# Design review: a minibinder for a HicB family antitoxin

The binder covers a partly nonpolar helix on the target, together with a neighbouring strand, acidic loops and the C-terminal tail. The target is a type II toxin-antitoxin system HicB family antitoxin from an unclassified Limosilactobacillus, possibly a single domain of it.

Target sequence: MTKVKYAALLEHKDGEYQLTFPDVLDASARGETKDDALENAKLALAITLNDMITHYESLPQARSLADLQRRYGGKEIINVEVDLDAY

Starting binder: DEADRRQRRAERILRTMIRILERRGASAESIEELFRVFERFPNEPDFFNVLIRLVAEALREDRRQ

Predicted complex (target, then binder):
């Protein structure tokens, strides 16, 4: 069982929700609702991390919520958990 | 060369998406659509997001069956 957590920055722009991951830069996702964007973000995260594992790269370190609030503190931050074994 | 690295990374991502779809029993039609979208790389400005939405939709349709 391989569960990982990374924080995402949530924005609502141009009629869509966008999630970006400050610690996993290639894993951004969008959706019409928060739930759709979250589902897409979990998939994007799983794909990006599986690619890193396949190439023997270390997974990115997840920064604490406190650190991210200091750096990105005008944005909504949510934790996203994904089970890499489910993919 | 940066263009070559981007192409190789895009191909790696596509293979991972196909593996996930195959493990989850997605239809051949869903996998073919993924290839069709991939043929537009690098000319699609929102390429990765388009692929993610296709994979997510394919997984949702499989769940409904």
């Amino acid at each position: 069982m391989t569960k990982v957590k990374y924080a995402a920055l949530l924005e609502h722009k141009d009629g869509e929700y966008q999630l970006t991951f400050p610690d996993v830069l290639d894993a951004s996702a969008r959706g019409e609702t928060k739930d759709d964007a979250l589902e897409n973000a979990k998939l994007a995260l799983a794909i990006t991390l599986n690619d890193m594992i396949t190439h023997y790269e270390s997974l990115p370190q997840a920064r604490s919520l406190a650190d991210l609030q200091r750096r990105y503190g005008g944005k909504e931050i949510i934790n996203v958990e994904v089970d890499l074994d489910a993919y | 060369d940066e263009a070559d690295r981007r192409q190789r990374r895009a191909e790696r991502i596509l293979r991972t998406m196909i593996r996930i779809l195959e493990r989850r029993g997605a239809s051949a039609e869903s996998i073919e659509e993924l290839f069709r979208v991939f043929e537009r790389f690098p000319n699609e400005p929102d390429f990765f997001n388009v692929l993610i939405r296709l994979v997510a939709e394919a997984l949702r349709e499989d769940r409904r069956q």

The 65-residue binder meets this surface mainly with helices 1 and 3. All structures, and all verdicts on whether a change helps or hurts binding, are computed rather than measured. Changes always refer to binder residues.

## Candidate 1

Due to R9->Y/I18->V/E33->R, the predicted interaction is reinforced, and this becomes the running best. On helix 1, R9 forms salt bridges with target D26 and D51, whereas tyrosine lies against D26 and hydrogen-bonds to it. Positions 18 and 33 stay off the target. Binder T16, R19 and I20 also gain contacts, so closer seating of the helix may outweigh the lost charge pairs, though no change is isolated.

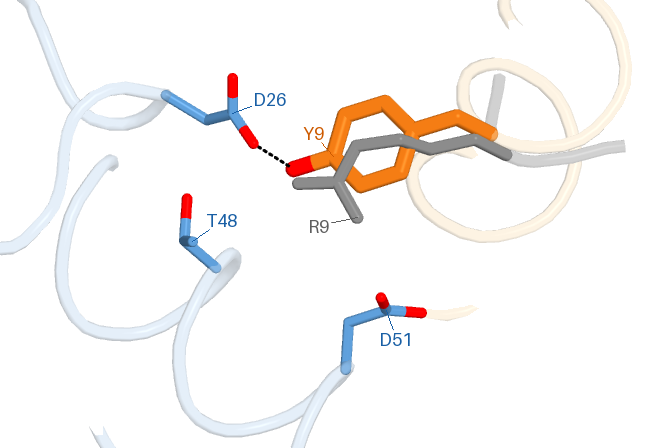
R9->Y beside target D26, T48 and D51, with the old side chain gray, the new one orange and target residues blue. Each close-up shows one of several predicted models, with close polar atoms joined by dashes; the discussion ignores those that don't recur across predictions.

## Candidate 2

Under M17->A/R23->N, the modelled interface becomes neither stronger nor weaker, and the running best stands. Both shorter side chains pull back, position 17 from target I47 and position 23 from target Y87, and binder Y9, T16 and R19 each lose an interaction. The contacts do not explain why this costs so little.

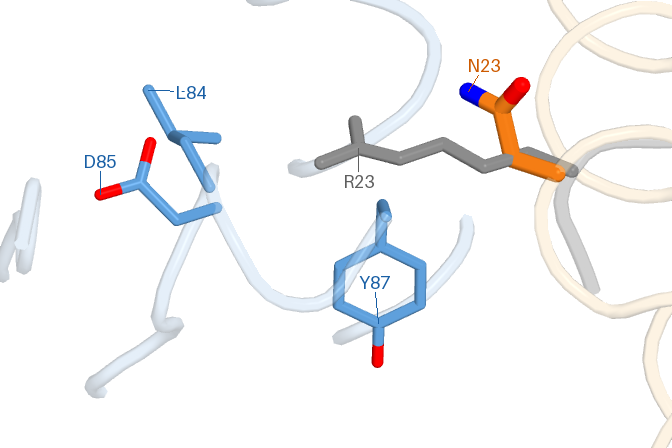
R23->N near target L84, D85 and Y87.

## Candidate 3

The binder is altered by T16->S/I52->V. Its predicted grip is thereby tightened, and both changes carry forward. T16 rests against target I47, N50 and D51; serine keeps I47 and hydrogen-bonds to its backbone. On helix 3, valine retains isoleucine's contacts with target N40, L43 and A44. Binder I20 now also reaches target A46, suggesting that smaller side chains let the helices settle closer, although binder R12 loses a hydrogen bond to target H55.

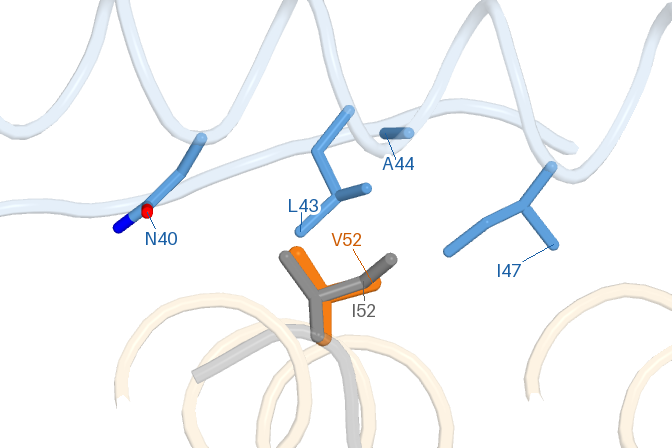
I52->V against target N40, L43, A44 and I47.

## Candidate 4

After Y9->R/I20->W, the expected affinity is far lower, and the candidate is dropped. No reliable bound arrangement emerges. Arginine merely restores the starting residue, so suspicion falls on tryptophan, which may be too bulky for the space I20 fills among target L43, A46, I47 and Y87.

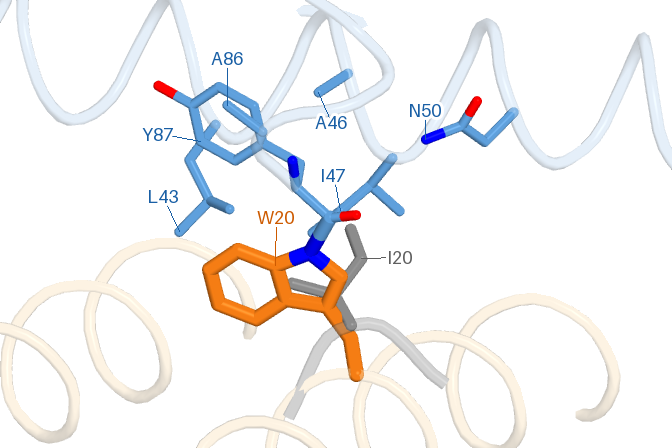
I20->W among target L43, A46, I47 and Y87.

## Candidate 5

With R23->K/F48->E, predicted binding goes down sharply, and neither change is kept. Lysine preserves arginine's hold on target Y87 and adds a hydrogen bond to the backbone of target D85. On helix 3, F48 covers target A27 and A44, while glutamate makes no lasting contact. Offering a carboxylate to this nonpolar patch is the likelier problem.

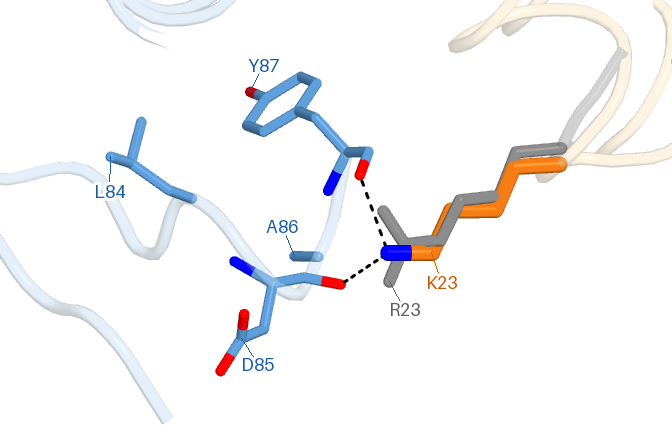
R23->K beside target D85, A86 and Y87.

## Candidate 6

Due to R23->A/A56->V, the computed interaction is severely undermined, so the running best stays. The complex cannot be modelled with confidence. Alanine gives up the side chain that reaches target Y87, but shortening it was tolerated in candidate 2. Binder A56 only grazes target N40 and L43, and a branched valine may crowd that spot.

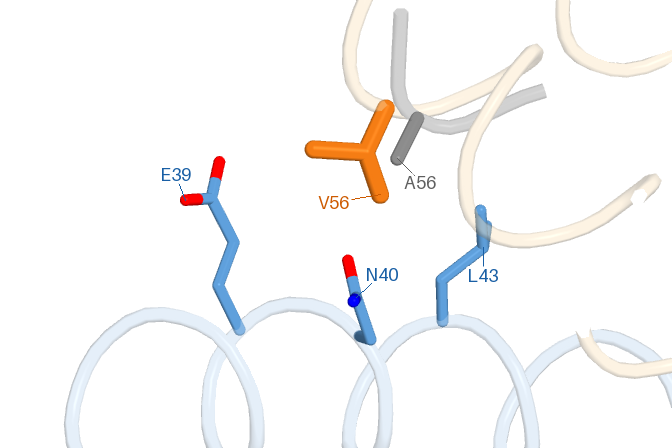
A56->V near target E39, N40 and L43.

## Candidate 7

Under Y9->K/R19->T, the interface is predicted to become weaker, and the changes are discarded. Lysine trades tyrosine's packing and hydrogen bond for a salt bridge to target D26, and threonine loses a faint contact with target T54. Binder R12 and R63 gain polar interactions, but S16, I20 and F48 all lose packing. As in candidate 1, close fit seems to count for more here than charge pairing.

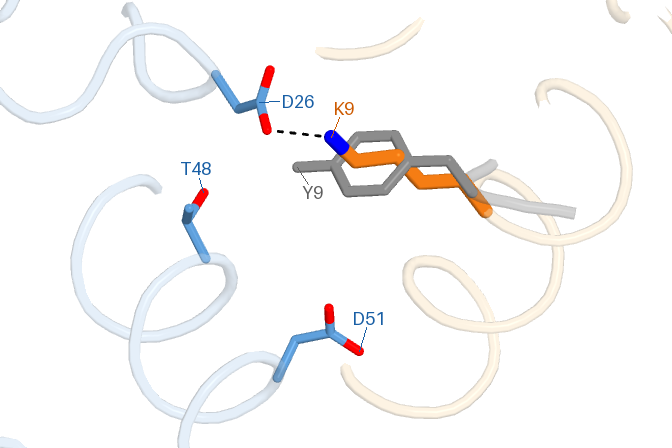
Y9->K beside target D26, T48 and D51.

## Candidate 8

The binder is altered by R12->Q/F48->H. Its modelled grip is thereby greatly loosened, and the running best is retained. The binder's placement becomes uncertain. Neutral glutamine cannot replace the salt bridges from R12 on helix 1 to target D51 and E57, and histidine offers target A27 and A44 a smaller, more polar ring. Either could be responsible.

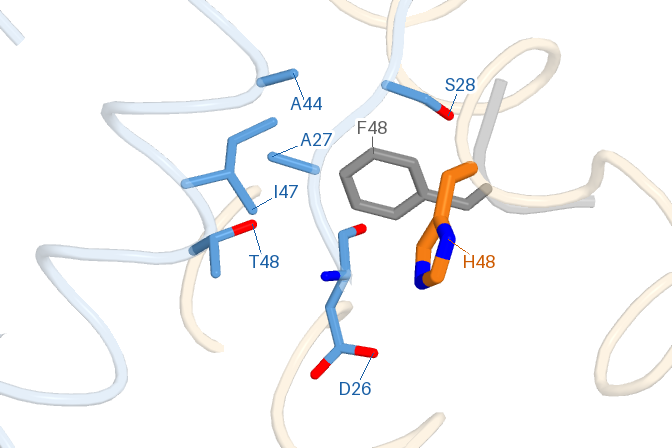
F48->H laid onto the earlier design's pose, near target A27, A44, I47 and T48.

## Candidate 9

After F48->Y/R60->N, the predicted affinity is lower, and the candidate is set aside. Tyrosine keeps the ring on target A27 and A44 and adds hydrogen bonds to target T48 and the A44 backbone. However, binder V52 leaves target N40, and position 60 loses a marginal contact with target E39. The new bonds may not repay the cost of taking a hydroxyl out of water.

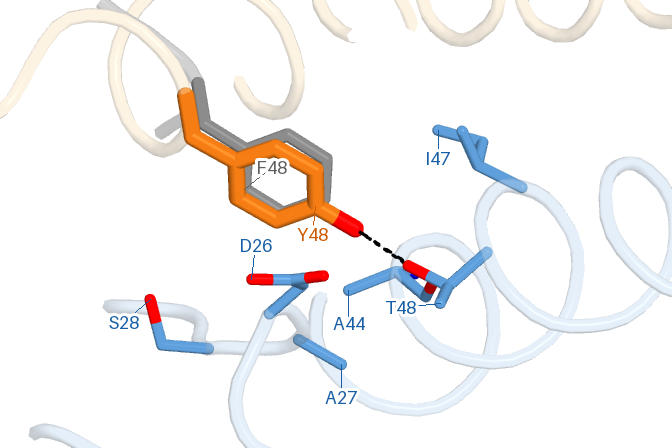
F48->Y near target A27, A44 and T48.

## Candidate 10

With M17->R/N49->P/L59->V, expected binding drops steeply, and nothing is carried forward. No dependable complex is obtained. Arginine puts a charge where methionine meets target I47, proline removes a hydrogen bond to target S28 and may distort helix 3, and valine shortens a residue that just brushes target L43. Their effects cannot be separated.

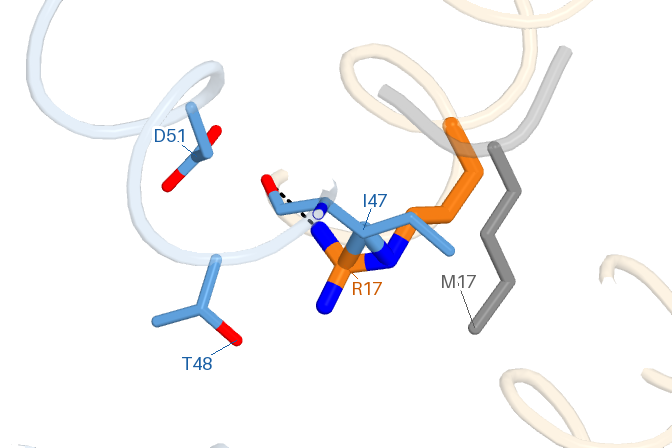
M17->R near target I47, T48 and D51.

## Candidate 11

Due to I20->L/F48->A, the predicted interaction is badly undermined, and the running best holds. Leucine keeps target I47 and Y87 but misses L43 and A46, while alanine leaves the target's A27 and A44 patch vacant. Binder S16 also lets go of I47, and R23 stops packing against Y87. Both helices appear to lose their seating.

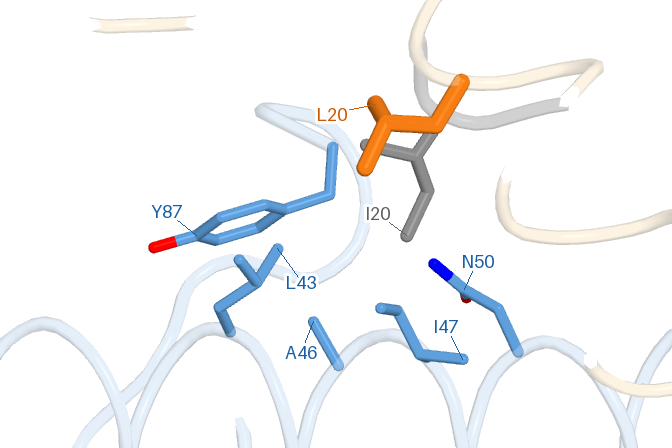
I20->L among target L43, A46, I47 and Y87.

## Candidate 12

Under I20->W/F48->M, the computed interface becomes much weaker, and both changes are rejected. Tryptophan engages only target Y87, abandoning L43, A46 and I47. Methionine reaches target A44 and I47 but not A27. Binder S16 again loses I47, and binder R53 sits near the like-charged target R30. Being hydrophobic seems insufficient without the matching shape.

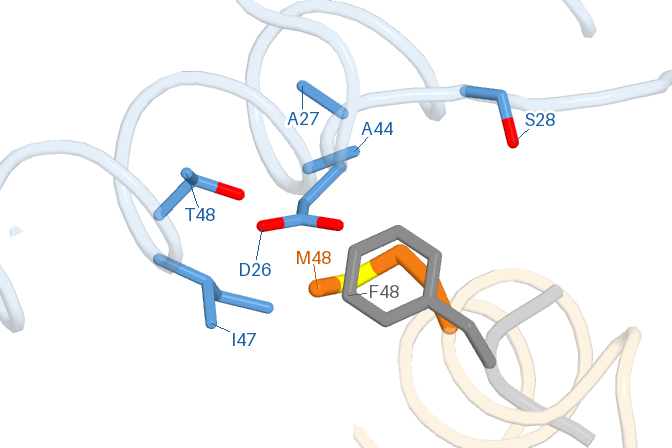
F48->M near target A27, A44 and I47.

## Candidate 13

The binder is altered by R12->Y/I13->S/I20->V. Its predicted grip is thereby loosened drastically, leaving the running best in place. No convincing binding mode remains. Tyrosine removes the charge facing target D51 and E57, serine removes the nonpolar bulk lying on target I47 and D51, and valine shortens position 20. Helix 1 probably cannot absorb all these losses together.

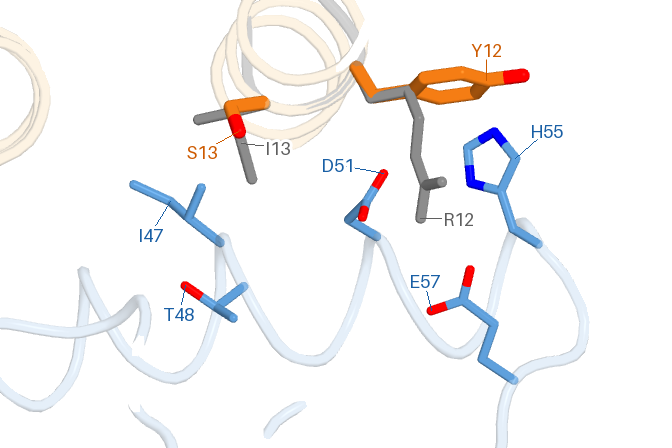
R12->Y/I13->S laid onto the earlier design's pose, facing target I47, D51, H55 and E57.

## Candidate 14

After F35->R/R53->D, the expected affinity is higher, and this becomes the running best. Position 35, on helix 2, is off the target before and after. On helix 3, R53 pairs with target E16 but in some models lies close to target R30; aspartate forms a salt bridge with R30 instead. Turning possible repulsion into attraction is a plausible explanation, though the change is not tested alone.

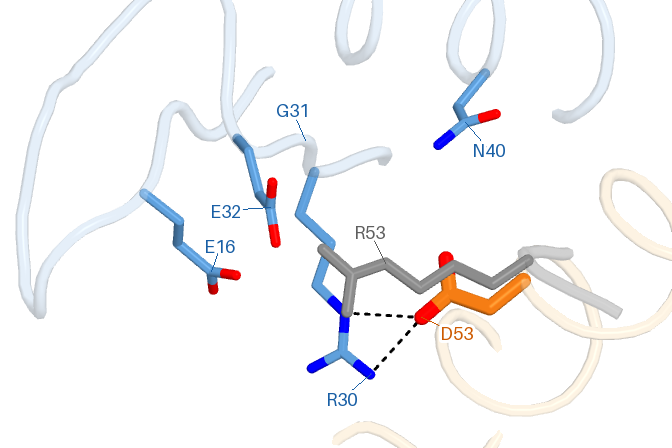
R53->D near target E16 and R30.

## Candidate 15

With R23->A/N49->F/D53->E, modelled binding goes down, so the candidate is not adopted. Glutamate keeps the salt bridge to target R30, while alanine loses target Y87. Phenylalanine lies along target S28, A29 and R30, replacing asparagine's hydrogen bonds to the S28 side chain and backbone. This strand may prefer a polar partner to added bulk.

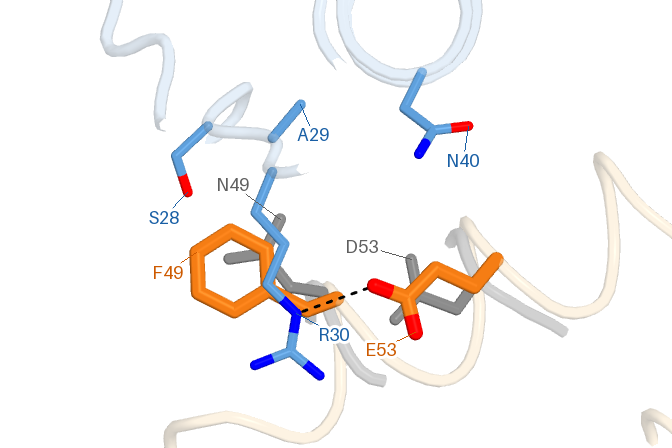
N49->F/D53->E along target S28, A29 and R30.

## Candidate 16

Due to R23->K/N43->D/R60->K, the predicted interaction is essentially undisturbed, and the running best is unchanged. Lysine 23 holds target Y87 as arginine does and adds the D85 backbone. Binder loop position 43 remains off the target, and lysine 60 only skims target D36, consistent with a small effect.

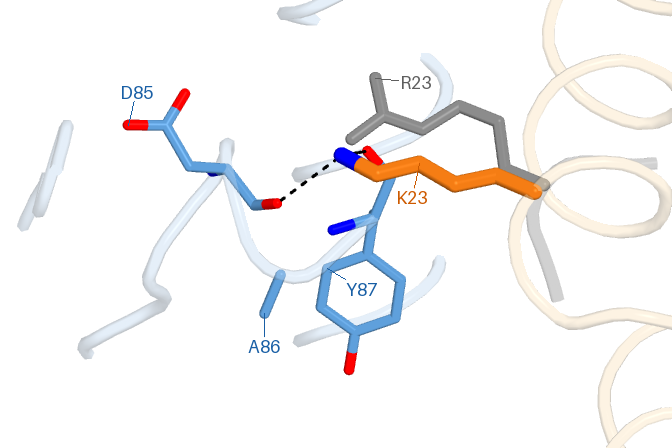
R23->K near target D85, A86 and Y87.

## Candidate 17

Under F48->K/V52->L, the interface is expected to become weaker, and neither change survives. Lysine hydrogen-bonds to the backbone of target D26 but uncovers A27 and A44. Leucine extends valine's contact with target L43 to A29, N40 and A44, while binder N49 loses a hydrogen bond to target S28. The wider reach apparently does not make up for the missing ring.

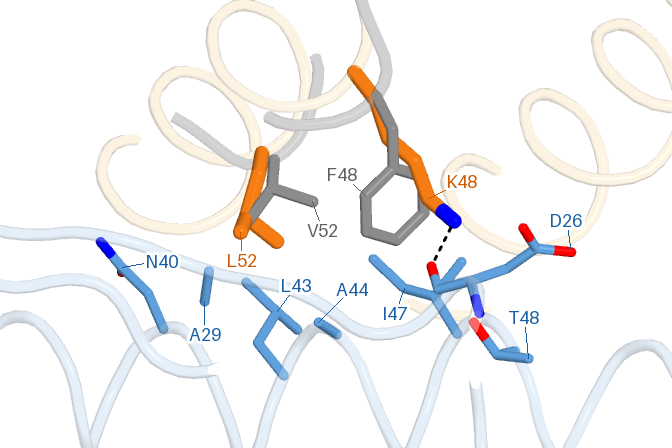
F48->K/V52->L near target D26, A29, N40, L43 and A44.

## Candidate 18

The binder is altered by D4->E/R23->K. Its predicted grip is thereby kept about as it was, and the running best remains. Position 4 has no lasting target contact, and lysine again holds target Y87 and the D85 backbone. With candidate 16, this suggests lysine is tolerated, pointing to F48->E as the trouble in candidate 5.

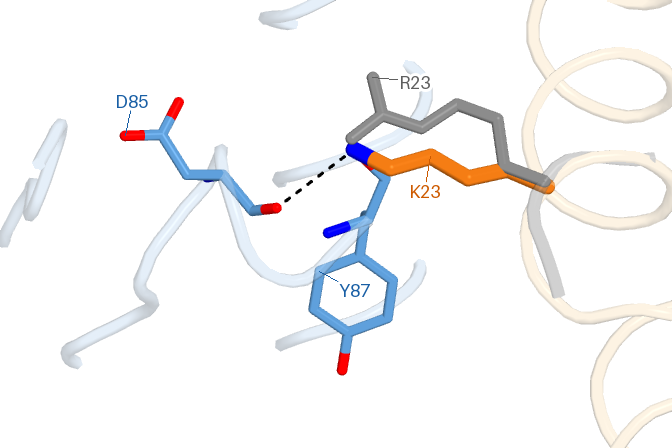
R23->K beside target D85 and Y87.

## Candidate 19

After F48->L/D53->R, the computed affinity is far lower, and the changes are not kept. Leucine fails to hold target A27 and A44. Arginine regains target E16 but presses against R30, putting like charges where aspartate makes a salt bridge. Both probably contribute.

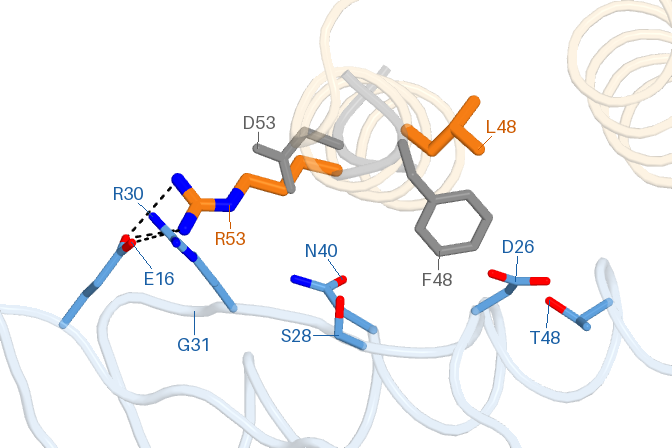
F48->L/D53->R near target E16, D26, S28 and R30.

## The resulting design

Candidate 14 is the overall best, carrying R9->Y/T16->S/I18->V/E33->R/F35->R/I52->V/R53->D. It is predicted to bind far better than the starting binder, with a confidently modelled interface.

Final sequence: DEADRRQRYAERILRSMVRILERRGASAESIERLRRVFERFPNEPDFFNVLVDLVAEALREDRRQ

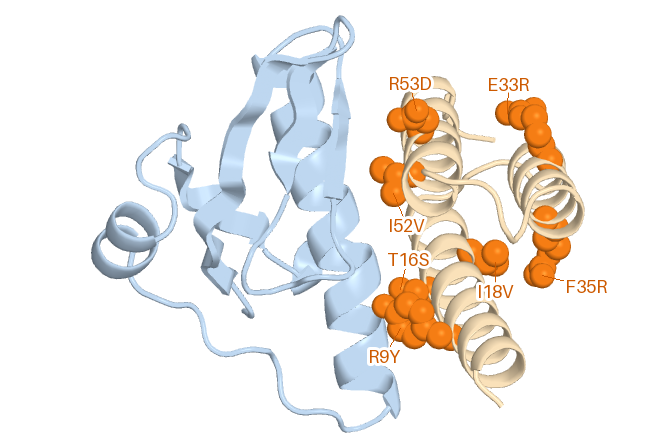
The final complex, with the target pale blue, the binder pale orange and side chains that differ from the start as orange spheres.

## What the target wants

The predictions favor closely fitted nonpolar side chains on the target's helix, with polar partners around them. Because changes come in groups, individual preferences remain inferences.

On binder helix 1, they favor isoleucine at 20 among target L43, A46, I47 and Y87, supported by I13 and a small S16 on I47. Arginine at 12 matches target D51 and E57, and tyrosine at 9 seems to suit target D26 better than a positive charge does. Positions 17 and 23 are more forgiving, and lysine can replace arginine at 23.

On helix 3, they favor phenylalanine at 48 over target A27 and A44, asparagine at 49 for target S28, valines at 52 and 55 on target L43, and aspartate at 53 opposite target R30.

Avoid replacing binder F48, I20 or R12, since every candidate that does so is predicted to bind worse. Positive charge facing target R30, proline at 49 and extra bulk at 56 also look risky, and an added hydrogen bond or salt bridge is unlikely to repay lost packing.